The target was the bacterial peptide methionine sulfoxide reductase MsrB.

Target sequence: MSQEYRRSPEAVSRLSPEQHRVTQEAGTEPAFDNAYWDNEEPGIYVDIVSGEPLFASVDKYDSGTGWPTFTRPIEPENVVEVPDSSLGIVRTEVRSAHGNSHLGHVFDDGPPETGGLRYCMNSAALRFVPRDDLEHEGYGEYRDVFERPQGRPRR

Starting minibinder sequence: QSLAERLAGRWLRRVEGSESQRASAHEVIDRFREEFPDLDEEHDARDDALEEEADQRLAEILFN

Backbone model:
């Protein structure tokens, strides 16, 4: 069960040029010109390479930055945080643990009521799985996220 | 006031930027001036494309 997500050469070969540039070369997509910055549909976001679940819509909020933004990962063990000094300042890079995709960065300027974290991700590293497709696509264990008022960082 | 300072200010107002984001903007301004030296003063219409590029780059550094 814990080994079902992997980075396969076949998955990497199917990436579009922008998806490849973001996930494999640590590129950043344009703000306000990407698939999910304004997506308000219920569902989860999985790694475009490995399919591992990363974020849920219930943790998504509008940060004003033009990138899809979350207060926490849905599976903390599926994200890896790495220091990044590549742009002359220190940021914290977020990568997927099994796909080893560059996802974006995490900042400490998020909403205080959810713990102060802002996961600012690139849409090109993610695939959105709508709530109604969760069971069909093998993500049925995440339906509970949408059916019970629990575990949300609101508290 | 340089282009980098103007663009950083617009972004920080748009997102109601934190004190850590304001400090980070100071650290990158000289790098932007080096990368975009022709935009430190008044510019012509061709500089509009360069300004858009600089704006996206700065947003990347500060927010993504």
């Amino acid at each position: 069960m814990s080994q079902e997500y992997r980075r396969s050469p076949e998955a990497v070969s199917r990436l579009s040029p922008e998806q490849h540039r973001v996930t494999q070369e640590a590129g950043t997509e344009p703000a306000f010109d990407n698939a999910y910055w304004d997506n308000e549909e219920p569902g989860i976001y999985v790694d475009i390479v490995s399919g591992e679940p990363l974020f849920a819509s219930v943790d998504k909020y509008d940060s004003g930055t033009g990138w899809p933004t979350f207060t926490r990962p849905i599976e903390p063990e599926n994200v890896v945080e790495v220091p990044d000094s590549s742009l002359g300042i220190v940021r914290t890079e977020v990568r997927s643990a099994h796909g080893n995709s560059h996802l974006g960065h995490v900042f400490d300027d998020g909403p205080p009521e959810t713990g102060g974290l802002r996961y600012c991700m690139n849409s090109a590293a993610l695939r959105f799985v709508p709530r109604d497709d969760l069971e069909h696509e093998g993500y049925g264990e995440y339906r509970d996220v949408f059916e019970r008022p629990q575990g949300r960082p609101r508290r | 006031q340089s282009l980098a300072e103007r663009l950083a200010g617009r972004w920080l107002r748009r997102v109601e930027g934190s004190e850590s984001q304001r400090a980070s903007a100071h650290e990158v301004i000289d790098r932007f001036r080096e990368e975009f030296p022709d935009l430190d003063e008044e510019h012509d219409a061709r500089d509009d494309a360069l300004e858009e590029e600089a704006d996206q780059r700065l947003a990347e550094i500060l927010f993504n």

Every gain, loss and neutral result described here, like every structure, was computed rather than measured.

## Design 1: V15->S

The mutation V15->S, in the binder's first helix, was predicted to impair binding. V15 had rested against target G64 and T65, and the variant could not be placed reliably on the target. Serine is smaller and polar, so it probably gave up useful nonpolar contact with this loop. The starting design remained the running best.

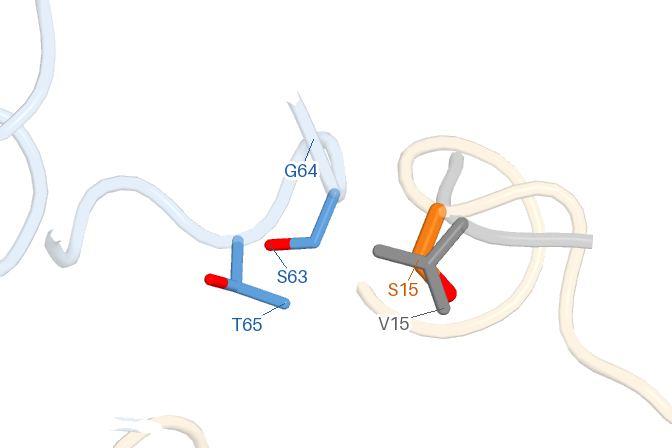
V15->S beside target S63, G64 and T65, with the old side chain gray, the new one orange and target residues blue. These views use one predicted model apiece and draw its polar contacts as dashes; only those that persist from model to model count as bonds in the text.

## Design 2: R14->Y, V15->I, R31->K

Predicted affinity fell with R14->Y and V15->I in helix 1 and R31->K in helix 2. Binder R14 had lain against target F32 and V15 against target G64 and T65, while R31 only grazed target L87 and G88. No dependable binding geometry emerged to show which mutation was responsible, and none was kept.

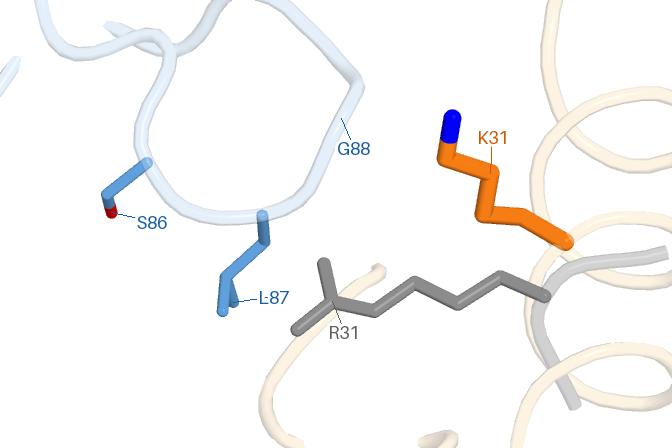
R31->K near target S86, L87 and G88, with the variant laid onto the earlier design's pose.

## Design 3: S24->M, R31->Q, F63->L

Combining S24->M and R31->Q in helix 2 with F63->L in helix 3 was predicted to improve binding, and this design became the running best. Binder S24 had lacked a steady partner, whereas the longer, nonpolar methionine reached target I89 and R91. Q31 hydrogen-bonded to the backbone of target L87, which arginine had only brushed. L63 preserved phenylalanine's packing against target T65 and W67 and its backbone hydrogen bond to target R118.

Elsewhere, binder S18 and S20 gained hydrogen bonds to target D108, and binder N64 gained one to the backbone of target C120. Binder R14, V15 and I61 lost their packing against target F32, G64 and I89, respectively. A better grip by helix 2 may have outweighed those losses, but no single mutation could be credited.

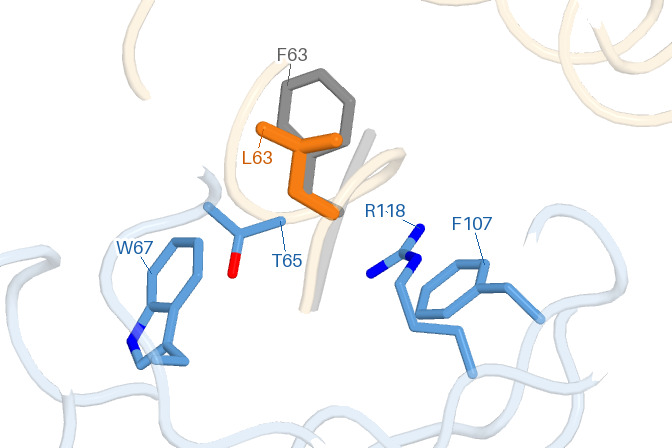
F63->L among target T65, W67, F107 and R118.

## Design 4: S18->F, E42->A, L63->F

The loop mutations S18->F and E42->A, together with the reversion L63->F, gave a design that was inferior by the score and was dropped. Binder F18 still touched target D109, but without serine's hydroxyl it lost the hydrogen bond to target D108. That loss was a plausible cause, since binder position 42 had no steady target contact and position 63 kept the same partners.

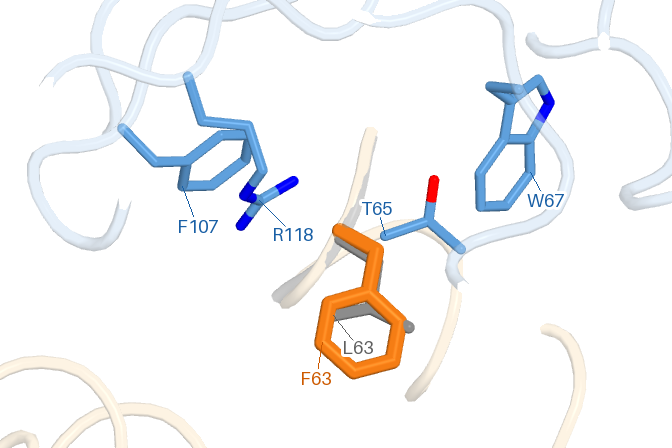
L63->F with target T65, W67, F107 and R118.

## Design 5: S20->N, E60->S, L63->F

With S20->N, E60->S and L63->F, predicted affinity was about unchanged, and the running best stood. In helix 2, N20 kept the hydrogen bond to target D108 and also packed against it. In helix 3, S60 hydrogen-bonded to target T28, replacing glutamate's packing there and its backbone hydrogen bond to target R91. Binder F63 kept leucine's contacts, and binder A59 settled against target W67. Small gains and losses may have cancelled.

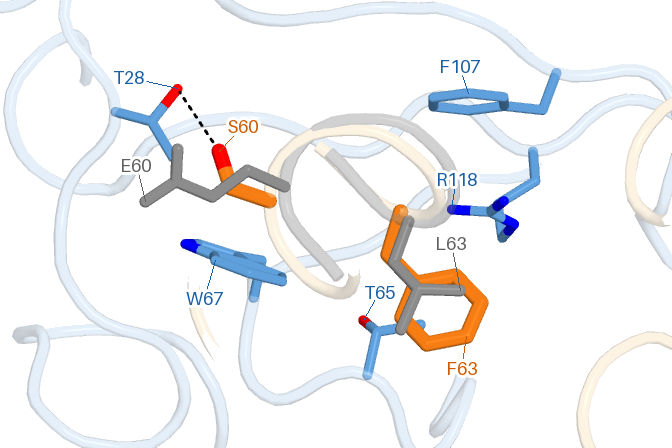
L63->F and E60->S with target T28, T65, W67, F107 and R118.

## Design 6: Q21->I

The single mutation Q21->I, in helix 2, raised predicted affinity sharply and was carried forward. Both side chains lay against target F107 and D109, so the partners stayed while the chemistry changed. A branched hydrocarbon probably suited the aromatic ring of F107 better than a polar amide, which is costly to withdraw from water. Farther away, binder E60 gained packing against target W67 and lost its backbone hydrogen bond to target R91.

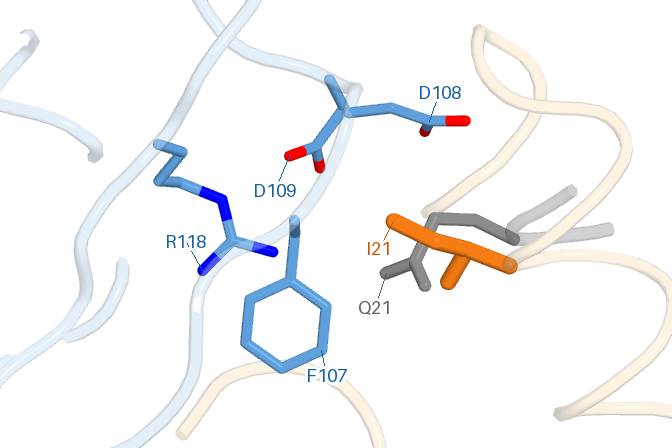
Q21->I beside target F107, D108, D109 and R118.

## Design 7: M24->F, A59->Y, E60->M

Predicted affinity was far lower after M24->F, A59->Y and E60->M, which were discarded. In the running best, M24 met target I89 and R91, E60 met target T28 and W67, and A59 just reached that tryptophan. The variant had no reliable docked arrangement. Two new aromatic rings may have crowded the interface, although losing the glutamate could also have mattered.

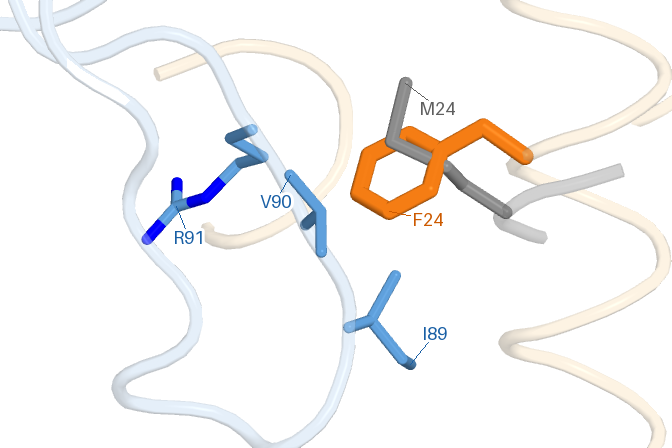
M24->F next to target I89, V90 and R91.

## Design 8: L39->V

L39->V made no appreciable difference to predicted binding and was not retained. Neither side chain at this binder loop position made steady contact with the target, consistent with a tolerated exchange of similar residues outside the interface.

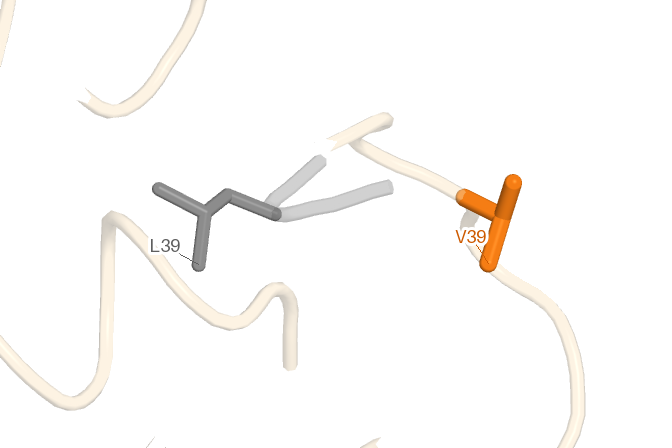
L39->V, with the old binder laid onto the new pose and no target residue close enough to draw.

## Design 9: R14->V, L63->A, N64->H

Together, R14->V, L63->A and N64->H were predicted to impair binding severely and were rejected. Binder R14 had hydrogen-bonded to the backbone of target G64, and L63 had covered target T65 and W67. The binder's terminal N64 had nestled against target T28 and W67, with hydrogen bonds to target H105, N122 and the C120 backbone. No trustworthy complex was obtained. Alanine probably left a gap, and histidine may have fitted the asparagine site poorly, but their effects were not separated.

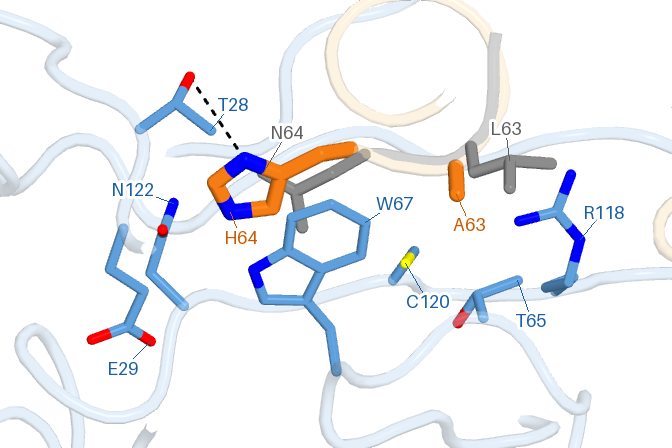
N64->H and L63->A with target T28, T65, W67, R118, C120 and N122.

## Design 10: S20->N, E27->V, V28->I

A design carrying S20->N, E27->V and V28->I, all in helix 2, was superior by the score and became the running best. Binder N20 maintained the hydrogen bond to target D108, and positions 27 and 28 still lay against target I89. Removing a charge and enlarging a nonpolar side chain plausibly gave that isoleucine more suitable neighbours, though none of the mutations was tested alone.

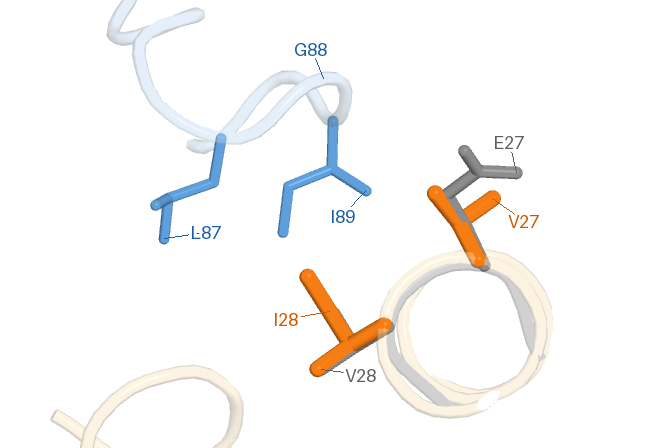
E27->V and V28->I beside target L87, G88 and I89.

## Design 11: R14->H, E60->L, N64->F

R14->H, E60->L and N64->F brought a steep fall in predicted affinity and were not kept. Binder R14 had bonded to the backbone of target G64, while E60 and N64 both leaned on target T28 and W67. The variant's placement was uncertain. Phenylalanine cannot reproduce asparagine's side-chain hydrogen bonds to target C120 and N122, which offered one possible explanation.

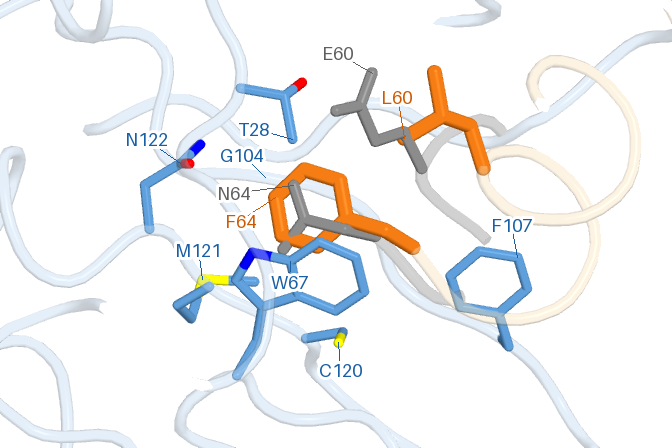
N64->F and E60->L with target T28, W67, F107, C120 and N122.

## Design 12: A4->I, F32->L, A49->E

With one mutation in each helix, A4->I, F32->L and A49->E, the design was far inferior by the score and was set aside. None of these positions steadily touched the target before or after, and binder M24 even gained contact with target F107. The contacts did not explain the result, although altered packing within the binder was conceivable.

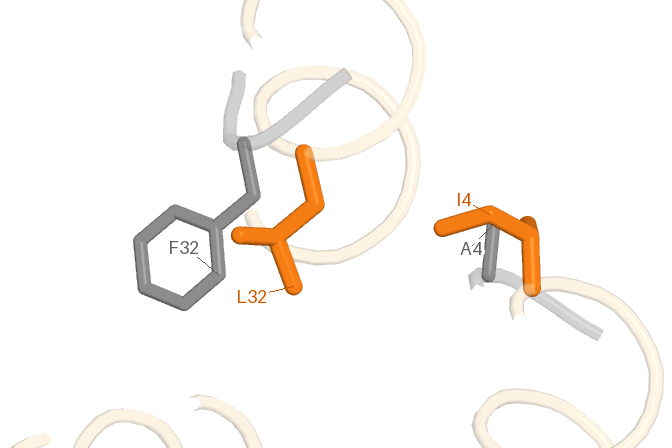
A4->I and F32->L, with no target residue near enough to draw.

## Design 13: N20->M, A59->P, N64->D

Predicted affinity dropped greatly with N20->M, A59->P and N64->D, so the running best stayed. No convincing bound structure emerged, and each mutation carried a possible cost. Methionine lacks the amide with which binder N20 bonded to target D108, and proline could have distorted helix 3. Aspartate resembles asparagine in shape, but its charged side chain cannot donate a hydrogen bond, which may have mattered beside target C120 and N122.

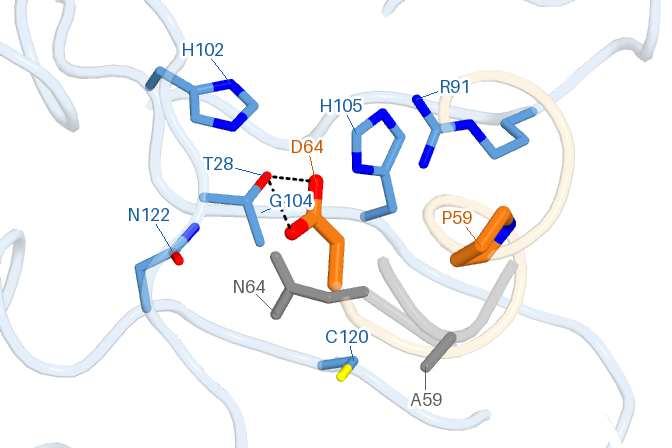
N64->D and A59->P with target T28, R91, H105, C120 and N122.

## Design 14: A49->E

On its own, A49->E left predicted affinity essentially level and was not adopted. This helix 3 position had no steady target contact with either side chain. The result suggested that the loss in design 12 involved A4->I, F32->L or both.

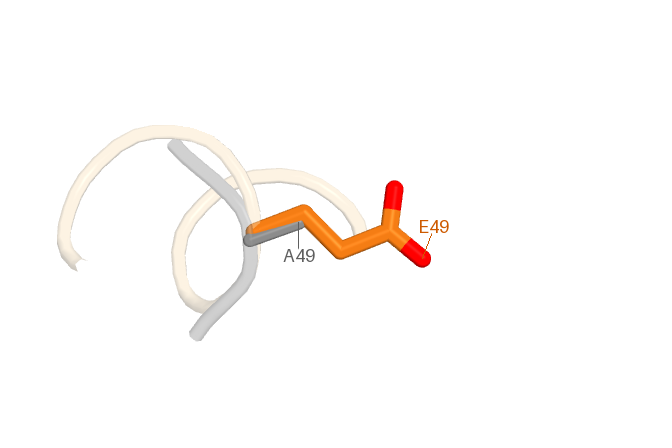
A49->E, with no target residue within drawing distance.

## Design 15: E34->R, L39->V, D47->Q

E34->R in helix 2, joined by the loop mutations L39->V and D47->Q, was comparable to the running best by the score and did not replace it. None of the three positions engaged the target, which probably explained why even a charge reversal was tolerated.

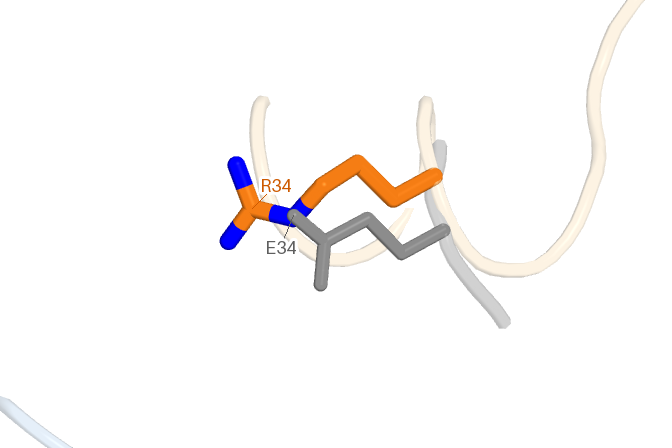
E34->R, with no target residue close enough to show.

## Design 16: M24->D, I28->L, L63->F

The combination M24->D, I28->L and L63->F was predicted to impair binding greatly and was abandoned. Binder M24 and I28 had both pressed against target I89, and the variant could not be positioned with confidence. Since L63->F had appeared in the neutral design 5, suspicion fell more on helix 2. A short, charged aspartate seemed a poor partner for target I89, even with target R91 nearby.

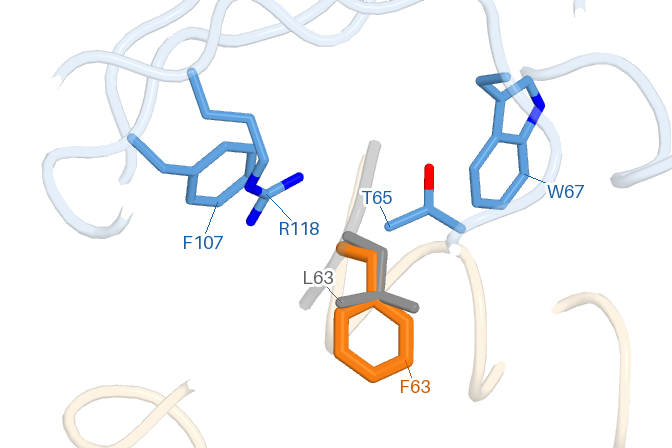
L63->F near target T65, W67, F107 and R118.

## Design 17: N20->Q, L62->R, L63->R

After N20->Q, L62->R and L63->R, predicted affinity was much lower, and the running best was retained. Binder N20 had bonded to target D108, and both leucines had made backbone hydrogen bonds to target R118. No reliable complex was available to inspect, but that arginine may have repelled the two new positive charges. Leucine's nonpolar contact with target T65 and W67 may also have been missed.

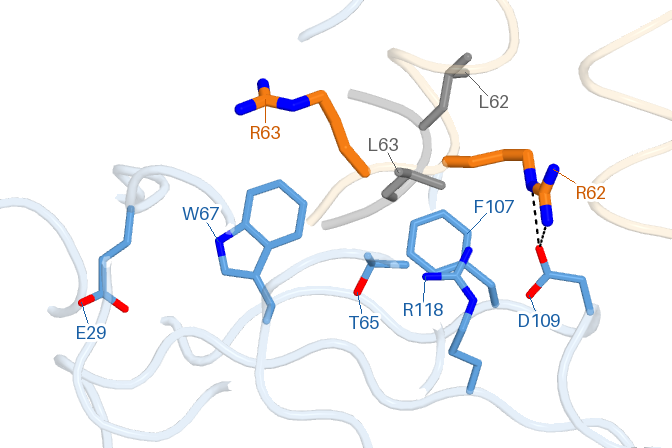
L63->R and L62->R with target E29, T65, W67, D109 and R118.

## Design 18: S18->F, Q31->R, L63->F

S18->F, Q31->R and L63->F produced a design that was far inferior by the score and was not kept. Binder S18 had hydrogen-bonded to target D108, and Q31 to the backbone of target L87. The variant's binding mode was unresolved, but F18 and R31 had each lacked those bonds in earlier designs, so losing both was a plausible cause.

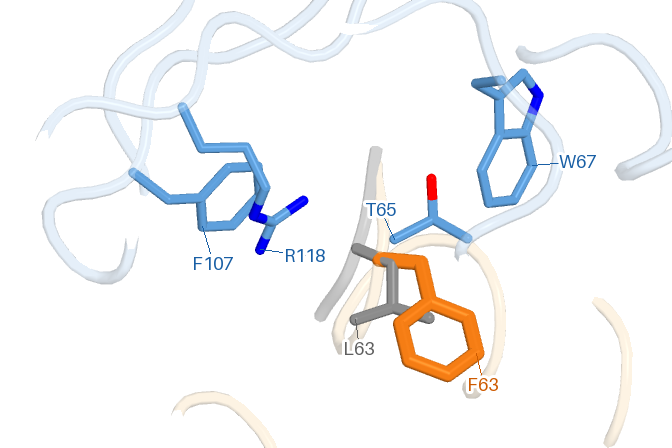
L63->F alongside target T65, W67, F107 and R118.

## What the predictions favored

Design 10 was the best overall, with far higher predicted affinity than the start. It carried S20->N, Q21->I, S24->M, E27->V, V28->I, R31->Q and F63->L.

Final sequence: QSLAERLAGRWLRRVEGSENIRAMAHVIIDQFREEFPDLDEEHDARDDALEEEADQRLAEILLN

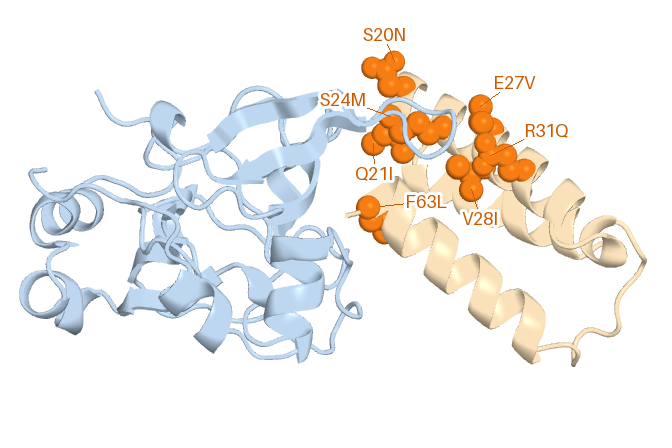
The whole final complex, with the target pale blue, the binder pale orange and side chains that differ from the start as orange spheres.

The predictions favored a nonpolar face on binder helix 2. The clearest evidence was for I21 against target F107, while M24, V27 and I28 around target I89 were supported only in combinations. Small or neutral polar residues flanked this face: serine at 18 and serine or asparagine at 20 for target D108, and glutamine at 31 for the target L87 backbone.

At the binder's C terminus, the favored arrangement placed E60 against target T28 and W67, leucine or possibly phenylalanine at 63 against target T65 and W67, and asparagine at 64 bonded to target H105, C120 and N122. The backbone of binder residues 61 to 63 engaged target R91 and R118. In helix 1, R14 bonded to the target G64 backbone.

The predictions argued against serine at binder position 15 in the starting design. With less certainty, because the mutations came in groups, they also disfavored replacing N64, putting charges at 24, 62 or 63, placing aromatic rings at 18, 24 or 59, introducing proline into helix 3, and changing A4 and F32 together, even though that pair made no steady contact with the target.